Scientist: The target is a BolA-like protein from Saccharomycetaceae, possibly a single domain of it. The site is a mostly helical surface with a short loop, and the binder is an antibody Fv, numbered sequentially along each chain.

Target sequence: MPSEQSIEQKIKSELPQVYNVIVTDISAGCGQSFDVVVVSNEFESKNKLQRSRLINKILKEDIAQIHAFSCKCYTEAEWSKIVI

Starting Fv: VH: EVQLVQSGAEVKKPGESLKISCKGSGYTFTPDFIGWVRQMPGKGLEWMGDIDPEFNVLTYSEKFKVQVTISADKSISTAYLQWSSLKASDTAMYYCARFDRDDGKNPTQAYDYWGQGTLVTVSS VL: DIVMTQTPLSLSVTPGQPASISCRSSQSLQLFKGINLLHWYLQKPGQSPQLLIYKASNRFSGVPDRFSGSGSGTDFTLKISRVEAEDVGVYYCSQTMDLPITFGQGTKVEIK

Colleague: All structures and binding outcomes here are computed predictions, not experimental measurements. In the starting model, the heavy chain covers target Leu49, Gln50 and Arg53, while the light chain meets the stretch from target Glu44 to Leu49.

Scientist: Light Phe32 rests against target Glu44. What does Phe32Asn do?

Colleague: Predicted binding is essentially unchanged, so the parent sequence, the best so far, stays. Asparagine keeps the Glu44 contact and adds a hydrogen bond to target Thr75, suggesting that the ring is dispensable.

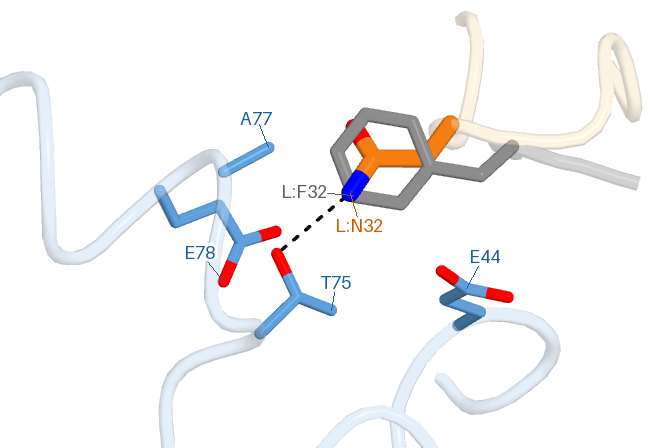
Light Phe32Asn, with the old side chain gray, the new one orange, and target Glu44, Thr75, Ala77 and Glu78 blue. Throughout, dashed lines are the polar contacts of just the one model drawn; a bond that most other predictions lack is treated as absent in the text.

Scientist: Its neighbor, light Lys33, has no stable target contact. What about Lys33Leu?

Colleague: That candidate is a poorer predicted binder and cannot be placed reliably on the target. The contacts do not explain why.

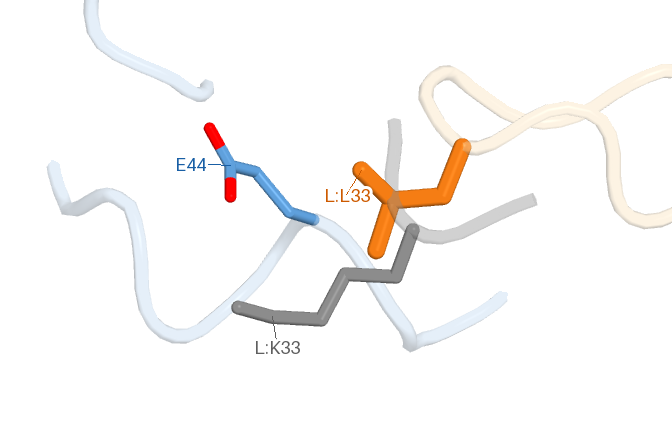
Light Lys33Leu, with target Glu44.

Scientist: Heavy Phe33 lies against target Leu49, Gln50 and Arg53, and heavy Tyr111 grazes Leu49. How does Phe33Asn + Tyr111Leu fare?

Colleague: It is strongly disfavored by the calculation, and its binding position is uncertain. A small polar asparagine probably cannot cover the surface that the ring does, though either replacement could be responsible.

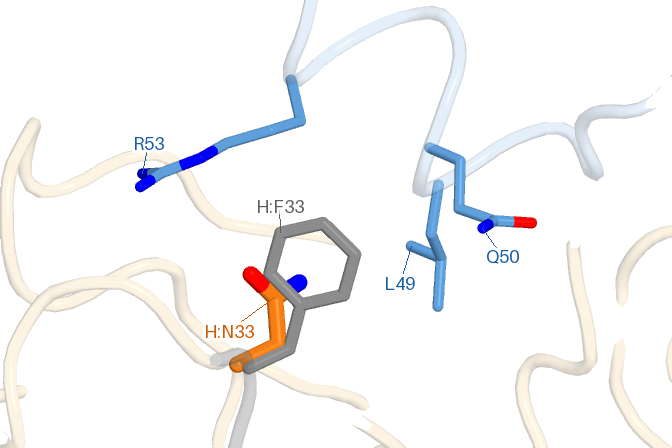
Heavy Phe33Asn overlaid on the parent pose, with target Leu49, Gln50 and Arg53.

Scientist: Heavy Gln109 hydrogen-bonds to the backbone of target Ser45 and to target Gln50, which it also leans against. What happens with Gln109His?

Colleague: It is expected to reduce affinity. No dependable arrangement emerges, and the rigid imidazole ring may fit this spot less well than an open side chain.

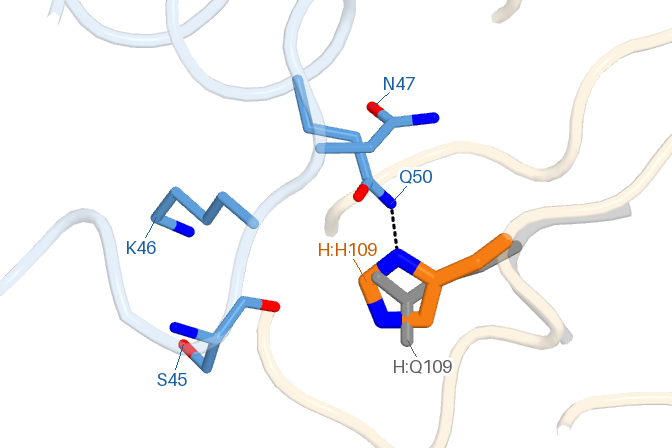
Heavy Gln109His, with target Ser45, Lys46, Asn47 and Gln50.

Scientist: Heavy Phe99 sits against target Asn47 and Gln50. And Phe99Trp?

Colleague: That is predicted to diminish binding sharply. The modelled complex becomes unreliable, perhaps because the larger indole lacks room beside the target loop.

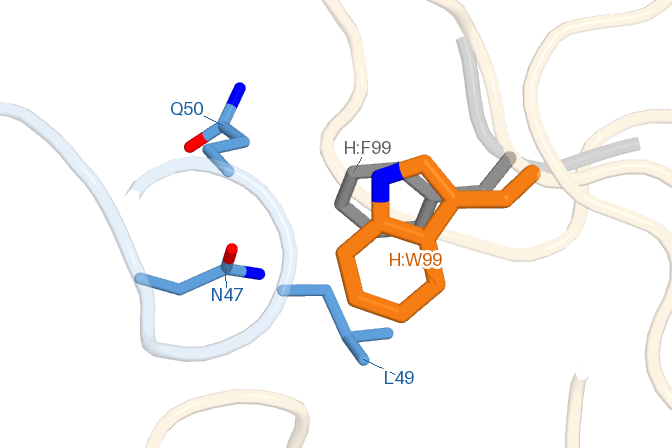
Heavy Phe99Trp, with target Asn47, Leu49 and Gln50.

Scientist: Heavy Asp102 brushes target Gln50, and light Leu37 contacts target Asn47. What about heavy Asp102Asn + light Leu37Ile?

Colleague: The pair is expected to hurt badly, and the Fv finds no clear position. Both replacements look conservative, but one removes a charge and the other moves a branch toward the backbone. Their effects cannot be separated here.

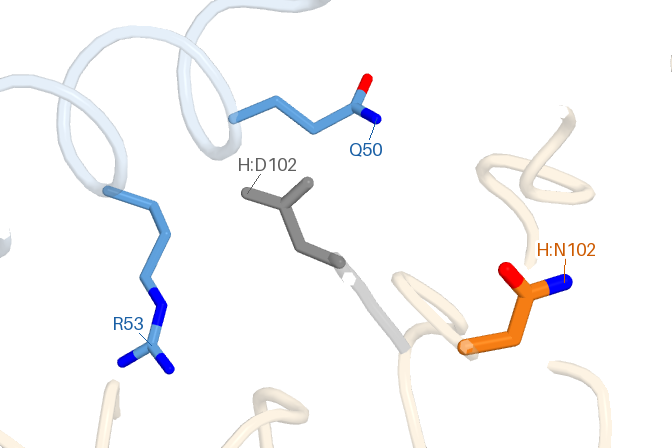
Heavy Asp102Asn overlaid on the parent pose, with target Gln50 and Arg53.

Scientist: What does light Leu37Lys do alone, at that same contact with target Asn47?

Colleague: It gives a far poorer predicted binder, with no trustworthy contacts to inspect. Plausibly, burying a charge where leucine sat costs too much in lost hydration.

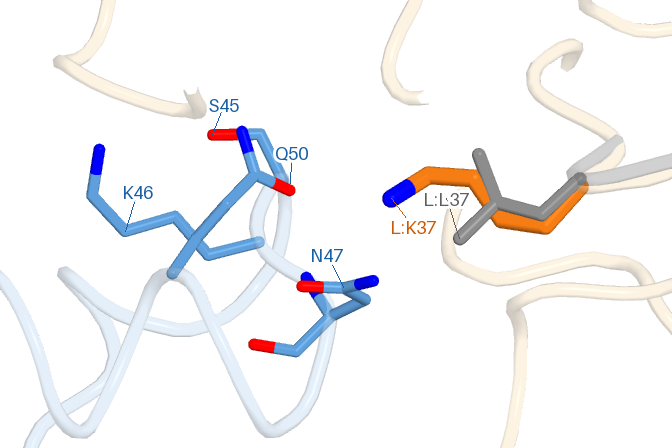
Light Leu37Lys overlaid on the parent pose, with target Ser45, Lys46, Asn47 and Gln50.

Scientist: Light Leu31 touches target Ser45 in the same loop. How does Leu31Glu compare?

Colleague: It is expected to reduce affinity greatly. The geometry is uncertain, but a carboxylate may be a poor substitute for a nonpolar surface against this loop.

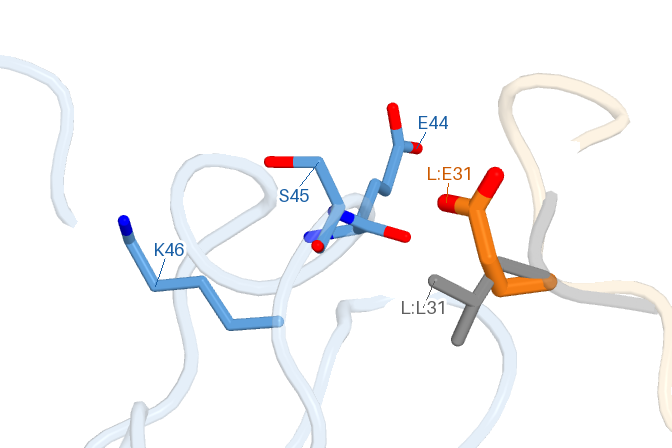
Light Leu31Glu overlaid on the parent pose, with target Glu44, Ser45 and Lys46.

Scientist: Heavy Phe55 spans target Arg53, Asn56, Lys57 and Lys60. What comes of Phe55Ser?

Colleague: It is predicted to diminish binding. Serine only skims Lys60, the salt bridge from heavy Glu54 to target Arg53 disappears, and heavy Phe99 loses target Asn47. The ring probably offers a broad face to the long arginine and lysine side chains, which serine cannot match.

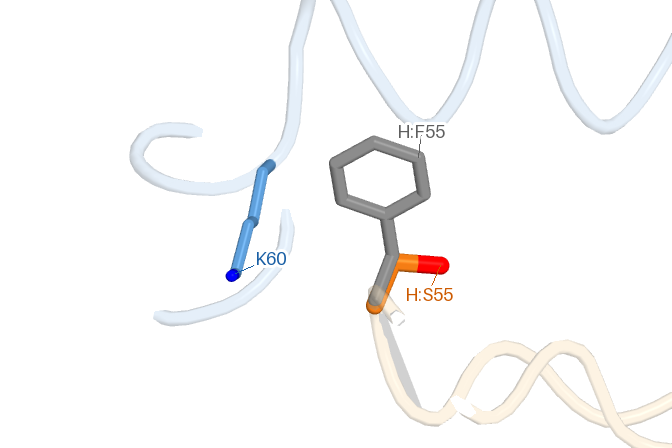
Heavy Phe55Ser, with the parent overlaid on the new pose and target Lys60 shown.

Scientist: Heavy Phe55His + Phe99Tyr alters both that ring and the one beside target Asn47 and Gln50. What is the result?

Colleague: The calculation strongly disfavors it and yields no convincing complex. Both positions remain aromatic but become more polar, so aromaticity alone seems insufficient at one or both.

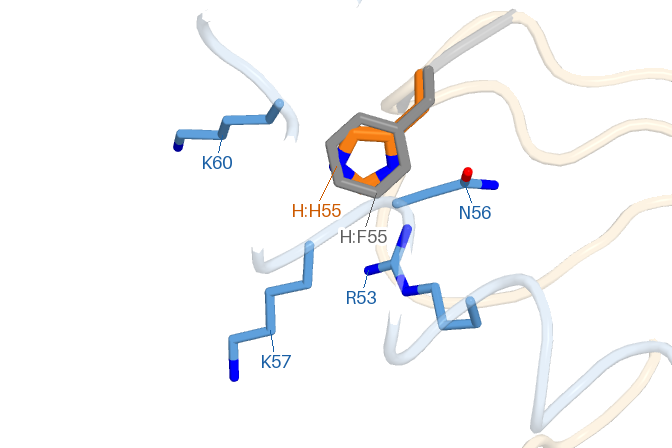
Heavy Phe55His overlaid on the parent pose, with target Arg53, Asn56, Lys57 and Lys60.

Scientist: Heavy Pro31 just reaches target Arg53. What about heavy Pro31Tyr + Phe99Ser, again changing the ring by target Asn47 and Gln50?

Colleague: This candidate is a poorer predicted binder, and its placement is unresolved. Serine may leave a gap where the ring was, although the tyrosine could also contribute.

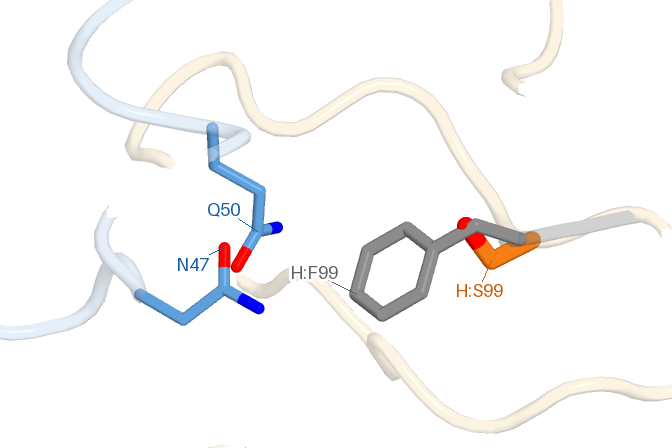
Heavy Phe99Ser overlaid on the parent pose, with target Asn47 and Gln50.

Scientist: Heavy Thr59 makes glancing contact with target Leu49. What does Thr59Trp do?

Colleague: Expected affinity stays about level, and the parent sequence is still the starting one. Tryptophan settles against target Leu49 and Ser52, while heavy Phe33 loses target Gln50. The gain and loss may cancel.

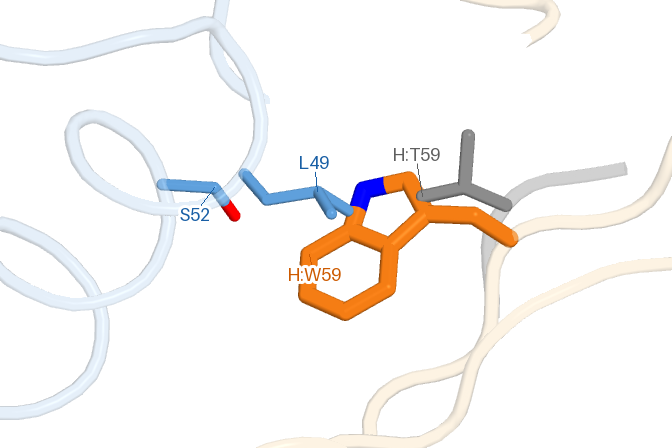
Heavy Thr59Trp, with target Leu49 and Ser52.

Scientist: Back at heavy Pro31, with its faint contact to target Arg53, how does Pro31Asp fare?

Colleague: It is predicted to boost binding and joins the parent sequence. Aspartate has no persistent target contact, and heavy Phe99 loses target Asn47, so the contacts do not explain the gain. Altered loop flexibility or attraction to this basic surface is possible.

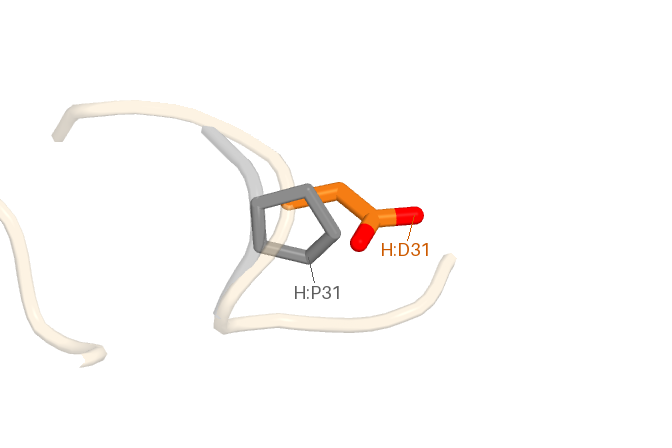
Heavy Pro31Asp, with the parent overlaid on the new pose and no target residue close enough to draw.

Scientist: In this parent sequence, heavy Arg101 lies against target Gln50 and Arg53, close to the latter's positive charge. Heavy Phe33 still covers target Leu49, Gln50 and Arg53. What about Phe33Leu + Arg101Tyr?

Colleague: It is expected to hurt severely and is dropped. Tyrosine keeps the Gln50 and Arg53 contacts, but leucine retains only Leu49. The backbones of heavy Thr30 and Asp31 gain hydrogen bonds to target Arg53, and heavy Phe55 gains contact with target Asn56. However, heavy Asp50, Val57 and Phe99 lose target Leu49, Asn56 and Gln50, respectively. Both candidates lacking heavy Phe33 fare badly, which suggests that the ring matters, though neither isolates it.

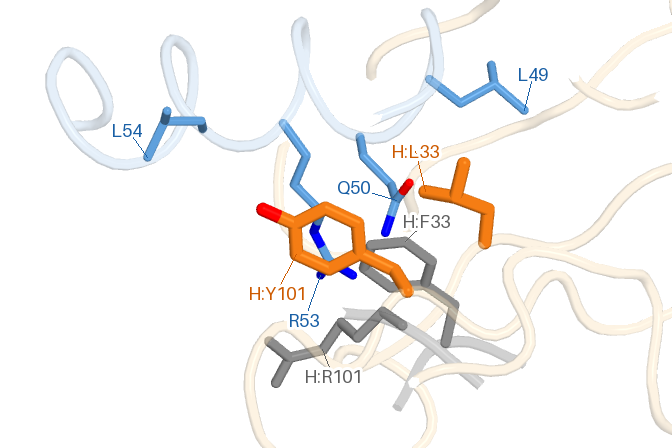
Heavy Phe33Leu + Arg101Tyr, with target Leu49, Gln50, Arg53 and Leu54.

Scientist: Heavy Leu58 has no lasting target contact. What happens with heavy Leu58Lys + Arg101Met, again replacing the arginine beside target Gln50 and Arg53?

Colleague: The pair is favored by the calculation, and both replacements enter the parent sequence. Methionine lies against Gln50 and Arg53, and its backbone hydrogen-bonds to Gln50. The heavy Thr30 backbone now bonds to target Arg53, while target Asn56 gains a hydrogen bond from heavy Asp52 and contact with heavy Phe55. Heavy Glu54 loses its salt bridge to Arg53, and heavy Thr59 and Phe99 lose target Leu49 and Gln50, respectively. Keeping a long side chain while removing charge repulsion is a likely explanation, but heavy Lys58 may contribute too.

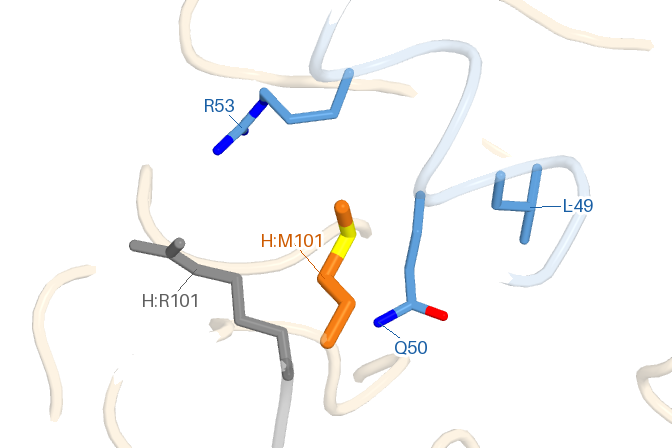
Heavy Arg101Met, with target Leu49, Gln50 and Arg53.

Scientist: Heavy Gln109 still bonds to the target Ser45 backbone, and both touches and bonds to target Gln50. What does Gln109Leu do?

Colleague: It is expected to enhance affinity and is carried forward. Leucine gives up those hydrogen bonds but stays against Gln50, which gains a hydrogen bond with heavy Asp103. Heavy Val57 also reaches target Phe69. Since histidine is disfavored here, albeit in an earlier parent sequence, shape may matter more than hydrogen bonding at this position.

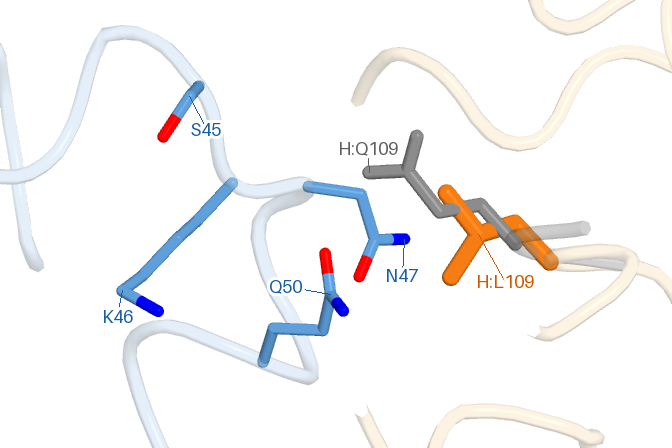
Heavy Gln109Leu, with target Ser45, Lys46, Asn47 and Gln50.

Scientist: Which candidate ranks highest overall?

Colleague: The one carrying heavy Pro31Asp + Leu58Lys + Arg101Met + Gln109Leu. It is a far better predicted binder than the start, with a confidently modelled interface.

Its sequence: VH: EVQLVQSGAEVKKPGESLKISCKGSGYTFTDDFIGWVRQMPGKGLEWMGDIDPEFNVKTYSEKFKVQVTISADKSISTAYLQWSSLKASDTAMYYCARFDMDDGKNPTLAYDYWGQGTLVTVSS VL: DIVMTQTPLSLSVTPGQPASISCRSSQSLQLFKGINLLHWYLQKPGQSPQLLIYKASNRFSGVPDRFSGSGSGTDFTLKISRVEAEDVGVYYCSQTMDLPITFGQGTKVEIK

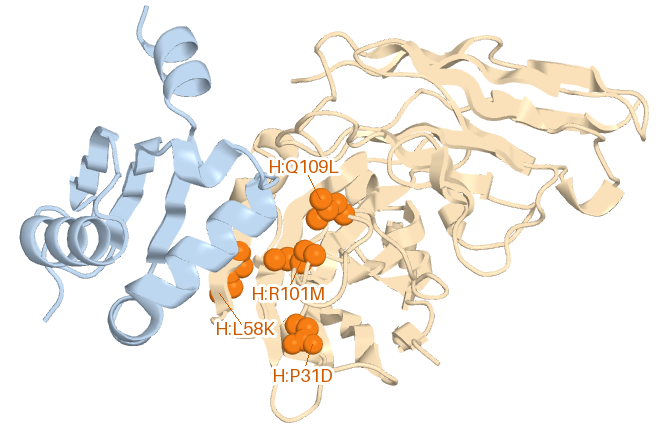
The whole final complex, with the target pale blue, the binder pale orange, and side chains that differ from the start as orange spheres.

Scientist: So what does this target want from a binder?

Colleague: The predictions favor phenylalanine at heavy 33, 55 and 99, covering target Asn47, Leu49 and the helical face from Arg53 to Lys60, although the evidence for heavy 33 comes only from paired replacements. Around target Gln50, they favor nonpolar, nonaromatic side chains: leucine at heavy 109 and methionine at heavy 101, the latter seen only alongside heavy Lys58. They also prefer aspartate to proline at heavy 31, and leucines at light 31 and 37 against the target loop.

Acidic partners meet the target's basic residues in the final model, with heavy Asp52 at Arg53, heavy Asp103 at Lys46 and light Asp98 at Lys48. The predictions argue against glutamate at light 31, leucine at light 33, lysine at light 37, serine at heavy 55, tryptophan at heavy 99, histidine at heavy 109 and probably a positive charge beside target Arg53. Extra contacts at light 32 or heavy 59 bring no predicted gain, so a replacement is best judged by its effect on the whole interface.